# Substitutions in a minibinder against barley plastocyanin

The target is chloroplastic plastocyanin from Hordeum vulgare.

Target sequence: QDVLLGANGGVLVFEPNDFSVKAGETITFKNNAGYPHNVVFDEDAVPSGVDVSKISQEEYLTAPGETFSVTLTVPGTYGFYCEPHAGAGMVGKVTVN

Starting binder: GAQKAKYAGLSKAERRRLRKLELLRMIRELVRERRRLKRSASSSAARARARELLQRLRMFPSWAREEYEDVLREQ

In silico complex, binder last:
């Protein structure tokens, strides 16, 4: 599952911003446009027992084409956001089956 | 990874503060480089790079670039 950080033209969104994966499937976030970006999982919006610090990319991605990959193993719904752009609506949700 | 090693032993609040300082540092460096290119005014390549740096500045959140609104209005 690939996810763009910023859509073409510098639109501050995850693309897609709502998707599903199977447990253990790799999610790859690619720094596409409108950087800097990061990927922070919301501790109040993840399955019980998930340590968001172990799955988040807190440091900024600043170079075009830079990637962050993560695998999620606990089934449930995970909310995430781009910290510098959350106020502009750059938020996402992944459902792990 | 390297991200976890950089932040080892820091609280959530401390990590957030460091990220805020990093954004401000990035903006200052971009503004400094754009000002240098504008002063030189030497070539079409330098002018194109100065325009690119302006577009990058516009992608930062408003609170972080507030000090540089004058720069953002320059072309």

All structures and changes in binding described here are computed predictions, not measurements.

## 1. Q3→K

Q3, in the binder's N-terminal loop, rests against target Q57 and E59. The Q3→K variant is predicted to be inconsequential, so the starting design remains the parent. The lysine hydrogen-bonds to the backbone of target S53 and S56 and lies against K54, apparently trading the old contacts for others of similar value.

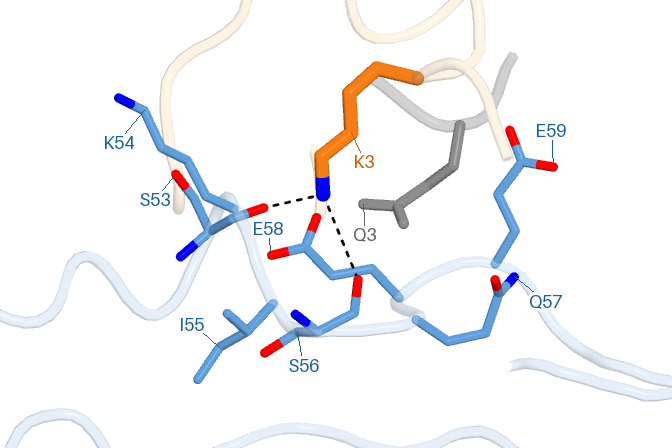
Q3→K beside target S53 through E59, with the old side chain gray, the new one orange and target residues blue. The close-ups each come from a single predicted structure, whose polar contacts are dashed; only those that persist from model to model count as bonds in the text.

## 2. P61→E

Binder P61, in the loop after helix 2, sits against target P84. Owing to P61→E, the modelled complex weakens, and the parent is kept. The glutamate finds no lasting partner, the binder shifts, and its K12 loses a salt bridge to target E43. A compact nonpolar ring probably suits the target proline better than a flexible, charged side chain.

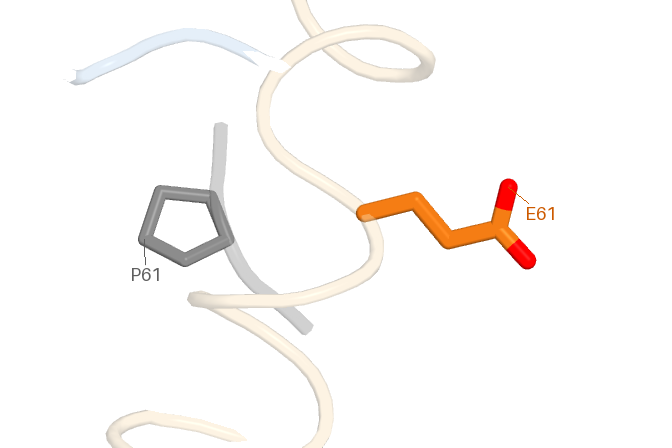
P61→E, with the old binder superimposed on the new pose and no target residue near enough to draw.

## 3. K4→S

Binder K4, in the N-terminal loop, touches target K54 and hydrogen-bonds to its backbone. Under K4→S, predicted binding is slightly better, and this variant becomes the parent. The serine hydrogen-bonds to target E59, while binder Q3 loses its packing against target Q57 and E59. A polar bond to the carboxylate may narrowly outweigh what is given up.

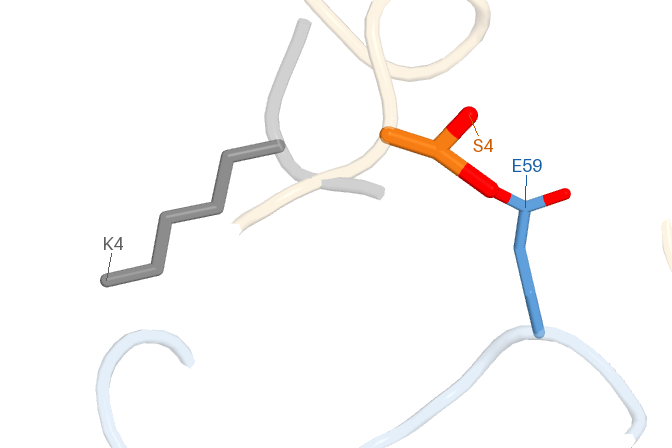
K4→S near target E59, with the old binder superimposed on the new pose.

## 4. K6→R, K20→Q, Q55→F and L57→M

Binder loop residue K6 lies against target E59 and forms a salt bridge with it. K20 in helix 1, and Q55 and L57 in helix 2, have no persistent target contact. The computed verdict on the combination is beneficial, and all four substitutions are carried forward.

R6 keeps the salt bridge, F55 grazes target G9 and G10, and Q20 and M57 stay off the interface. Binder L23 also gains contact with target P36. Arginine's broad guanidinium group may suit the carboxylate, but no substitution can be credited individually.

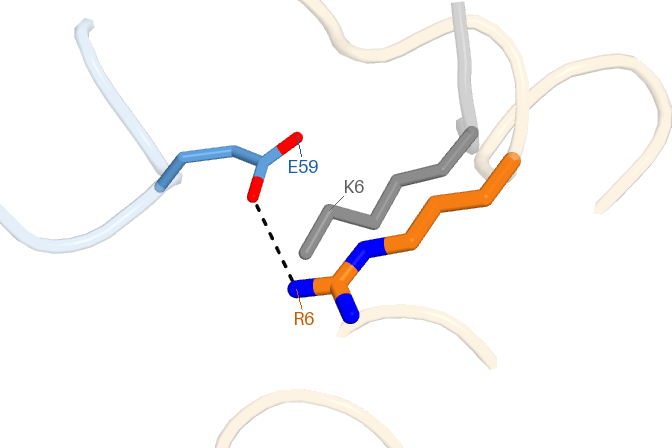
K6→R beside target E59.

## 5. Q3→K, S4→K, R6→K and E22→K

In the parent, S4 hydrogen-bonds to target E59 and R6 pairs with its charge. Binder Q3 only brushes target S53, S56, E58 and E59, as helix 1 residue E22 does target Y60. With the four lysines, the complex is predicted to weaken, and the parent stands.

K3 touches target E59 and K22 forms a salt bridge to it, but K4 and K6 both disengage. Added positive charge seems a poor replacement for well-placed polar bonds, even on this acidic surface.

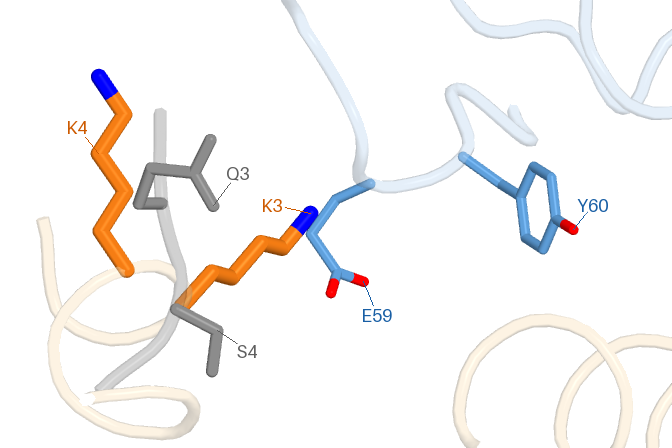
Q3→K and S4→K near target E59 and Y60, with the old binder superimposed on the new pose.

## 6. G1→Y, L23→W and P61→L

Binder G1 shares a backbone-to-backbone hydrogen bond with target K54. L23 in helix 1 rests on target P36 and Y60, and binder P61 meets target P84. Under these substitutions, modelled binding is far worse, and none is retained.

Y1 skims target Q57 and F68, W23 keeps the leucine's partners while reaching target P84, and L61 loses contact. The binder shifts, drawing its M26 off target P36 and T62 and its M59 off target G34. The bulky indole may disturb this fit, although proline loss, also unfavorable in trial 2, could contribute.

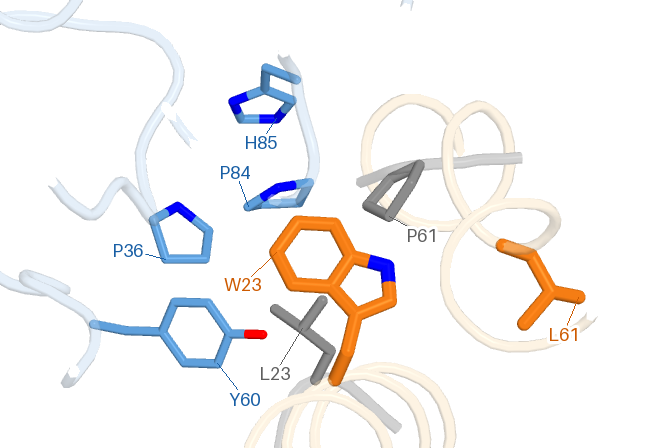
L23→W and P61→L with target P36, Y60, P84 and H85.

## 7. G1→S, Q3→N and E22→D

Binder G1 bonds to the backbone of target K54, while binder Q3 and E22 make only glancing contacts, the latter with target Y60. This variant is predicted to be beneficial and becomes the parent.

S1 gives up the backbone bond and lightly touches target K54, S56 and F68, and N3 remains peripheral. D22 settles against target Y60, though close to the like charge of target E59. Closer packing might offset that repulsion, but the contacts do not clearly explain the gain, and the substitutions are not separated.

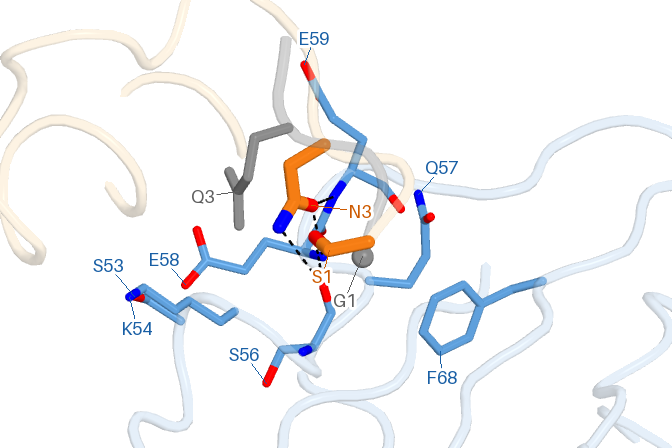
Q3→N and G1→S near target S53, K54, S56 through E59, and F68.

## 8. S1→G, R6→K and L24→K

Binder S1 sits loosely by target K54, binder R6 forms a salt bridge with target E59, and L24 in helix 1 has no regular target partner. Owing to these substitutions, the computed complex weakens greatly, so the parent is unchanged.

G1 regains its backbone bond, K6 keeps the salt bridge, and K24 stays clear of the target. Binder Y7 loses its hydrogen bond to target E59. These modest differences hardly explain so large a decline. A charge replacing L24 might disturb the binder's own packing, but it is not tested alone.

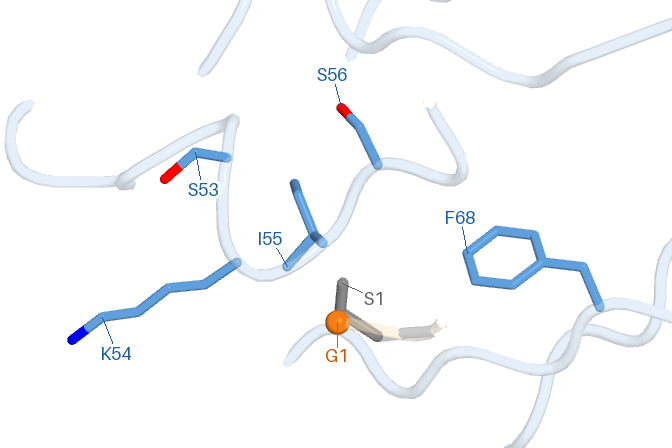
S1→G near target S53 through S56 and F68.

## 9. Y7→L

Y7, in the binder's N-terminal loop, lies against target E59 and hydrogen-bonds to it. Under Y7→L, binding is expected to be worse, and tyrosine is retained. Leucine has no hydroxyl and scarcely reaches E59, and binder S4 and R6 lose their bonds to that glutamate too. The tyrosine may therefore help position the whole loop.

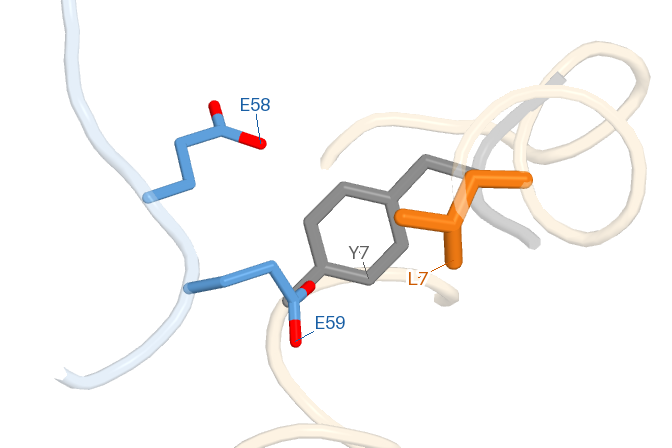
Y7→L beside target E58 and E59.

## 10. Y68→H

Y68, in a loop toward the binder's C-terminus, makes no sustained target contact. The modelled effect of Y68→H is inconsequential, and the parent is kept. Histidine also stays off the target, which probably explains the tolerance, although binder M26 loses contact with target P36 and T62.

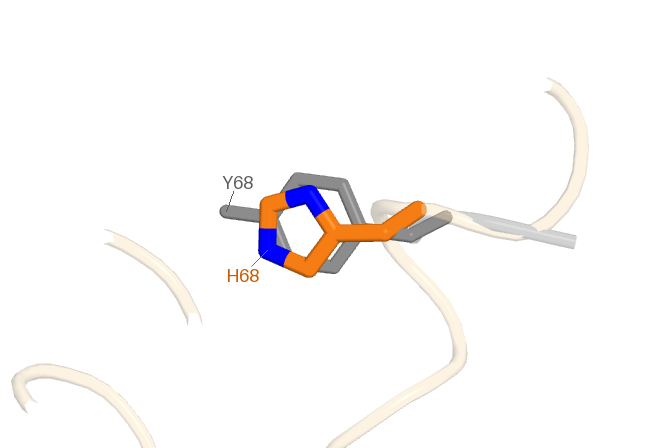
Y68→H, with no target residue near enough to draw.

## 11. F60→V

Binder F60, just after helix 2, rests against target P36. Owing to F60→V, the predicted complex weakens sharply, and phenylalanine stays. Valine makes no lasting target contact, and distant bonds also disappear, including those from binder Y7 to target E59 and binder K12 to target E43. Aromatic rings pack well against proline, and the short valine probably cannot span the gap to anchor this end of the interface.

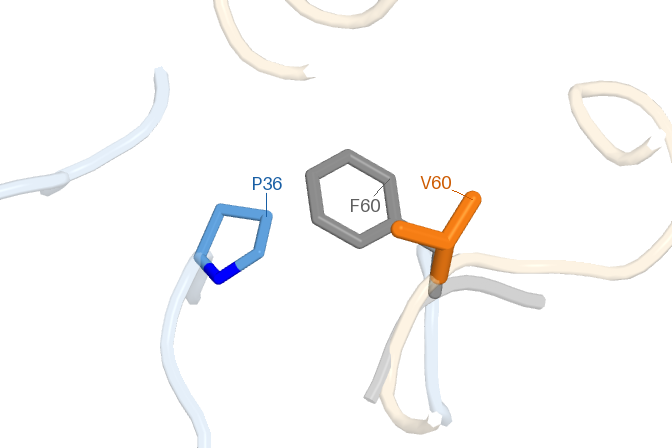
F60→V beside target P36.

## 12. N3→Q, S4→K, R6→K and F55→Q

Binder S4 and R6 both bond to target E59. Binder N3 brushes target S53, S56 and E58, and binder F55 grazes target G9 and G10. With all four returned to their starting identities, predicted binding is worse, and the parent stands.

Q3 hydrogen-bonds to the backbone of target S56, E58 and E59, and K6 retains the salt bridge, but K4 and Q55 lose contact. The hydrogen bond from binder Y7 to target E59 also goes. The new backbone bonds may not compensate for losing the hydroxyl bonds to that glutamate.

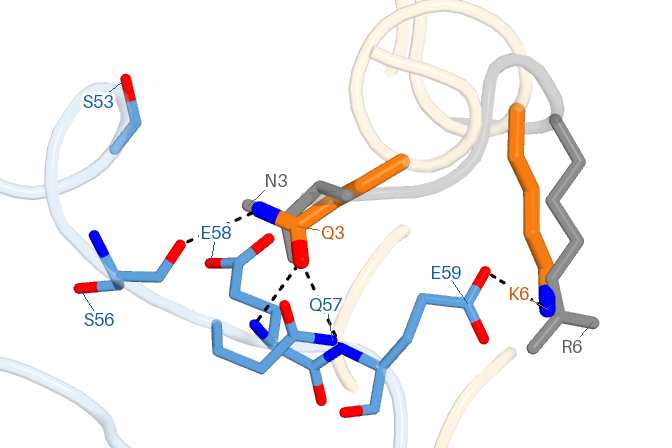
N3→Q and R6→K near target S53 and S56 through E59.

## 13. R16→F

R16, in binder helix 1, makes marginal contact with target E83. The computed verdict on R16→F is inconsequential, so arginine is kept. The phenyl ring lies against E83 with no other contacts changed, suggesting that this position contributes little through its charge.

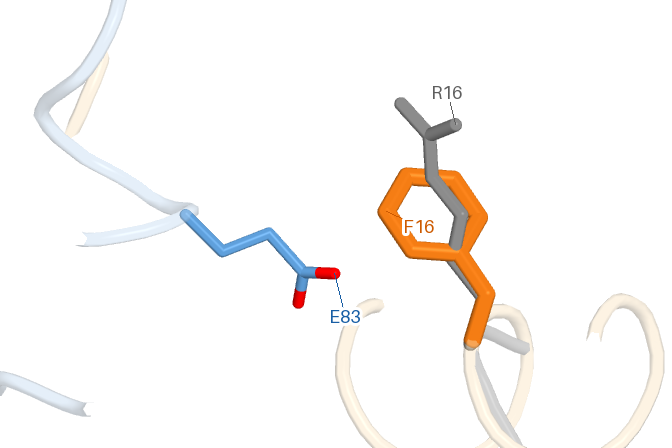
R16→F beside target E83.

## 14. N3→K

Binder N3 lightly touches target S53, S56 and E58. With N3→K, the modelled complex holds about as well as before, and the parent is unchanged. Lysine merely skims target K54, S56, Q57 and F68. Together with trial 1, this suggests a tolerant position at the rim of the interface.

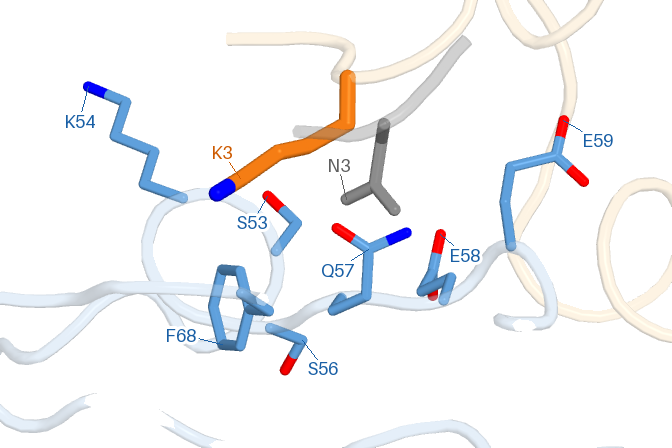
N3→K near target S53, K54, S56 through E59, and F68.

## 15. S4→R

Binder S4 touches and hydrogen-bonds to target E59. Under S4→R, predicted binding is essentially unaffected, and serine stays. Arginine lies against the same glutamate and forms a salt bridge with it. A polar bond to E59 may matter more here than size or charge, since serine and arginine make one and the lysines tried at this position do not.

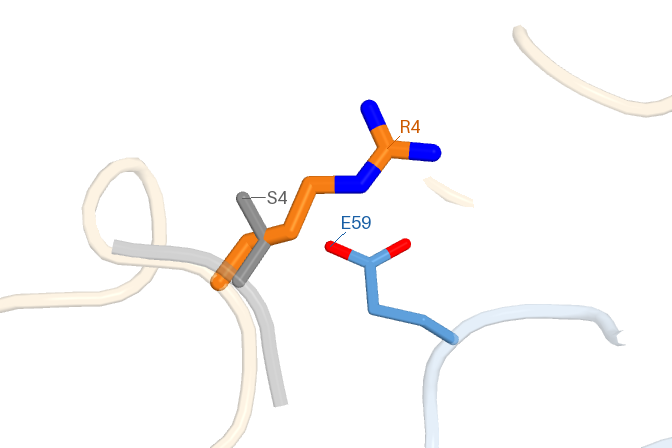
S4→R beside target E59.

## 16. S1→G, A2→K, S4→K and M59→K

Binder S1 is loosely engaged, A2 rests on target Q57, and S4 bonds to target E59. M59, in binder helix 2, contacts target G34 and hydrogen-bonds through its backbone to target H85. The variant is predicted to be strongly detrimental and is not adopted.

G1 loses contact, K2 engages target K54, Q57 and F68, and K4 touches target E59 without bonding. K59 keeps the methionine's contacts and adds a hydrogen bond to the backbone of target G10. However, binder L23 and M26 leave target Y60, and binder K12 loses target E43. Loosening of helix 1 may outweigh the local gains, though the responsible substitution is unresolved.

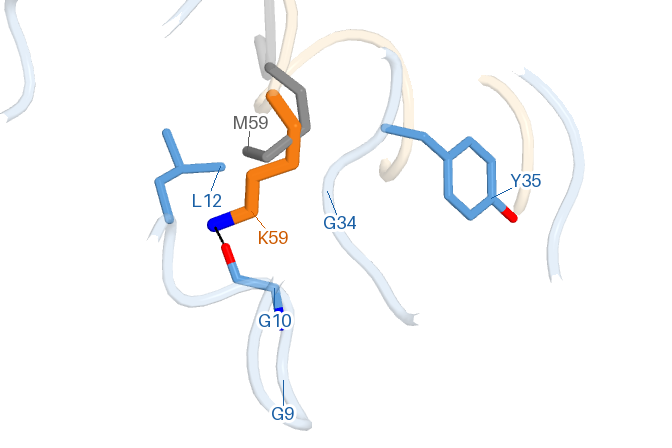
M59→K near target G9, G10, L12, G34 and Y35.

## Final design and target preferences

The best design is the trial 7 variant, predicted to bind far better than the start. It carries G1→S, Q3→N, K4→S, K6→R, K20→Q, E22→D, Q55→F and L57→M.

Final binder: SANSARYAGLSKAERRRLRQLDLLRMIRELVRERRRLKRSASSSAARARARELLFRMRMFPSWAREEYEDVLREQ

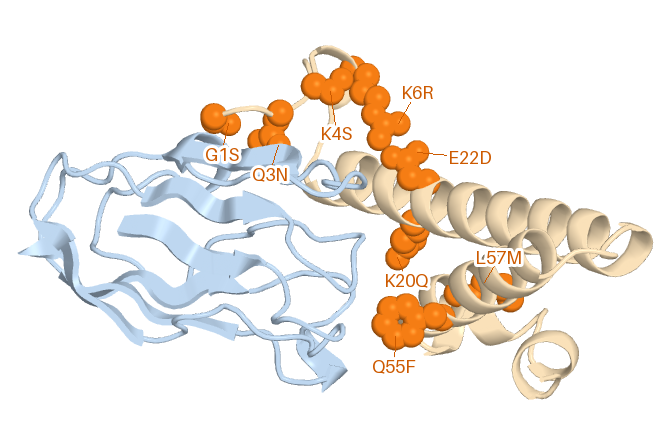
The final complex, with the target pale blue, the binder pale orange and side chains that differ from the start as orange spheres.

The predictions favor a binder that surrounds target E59 with well-placed polar groups: serine or arginine at position 4, tyrosine at 7, and probably arginine at 6, which is never varied alone. In helix 1, binder K12 pairs with target E43, binder R15 with target E58, and binder R19 with target E58 and E83. These salt bridges suggest keeping basic residues there, although no trial replaces them.

On the neighboring, less polar surface, the models favor an aromatic ring at binder position 60 against target P36, and proline at 61 against target P84. The binder's aliphatic L23 and M26 cover target P36 and Y60, and its M59 meets target G34 and H85. Binder positions 3, 16 and 68 tolerate the single substitutions tried.

The predictions argue against replacing binder Y7 or F60 with smaller aliphatic residues, or giving up P61. Tryptophan at 23 and lysine at 24 or 59 are suspect, though each appears only in combination. Adding several lysines at once is consistently unfavorable, so this acidic target appears to reward the placement of charge more than its amount.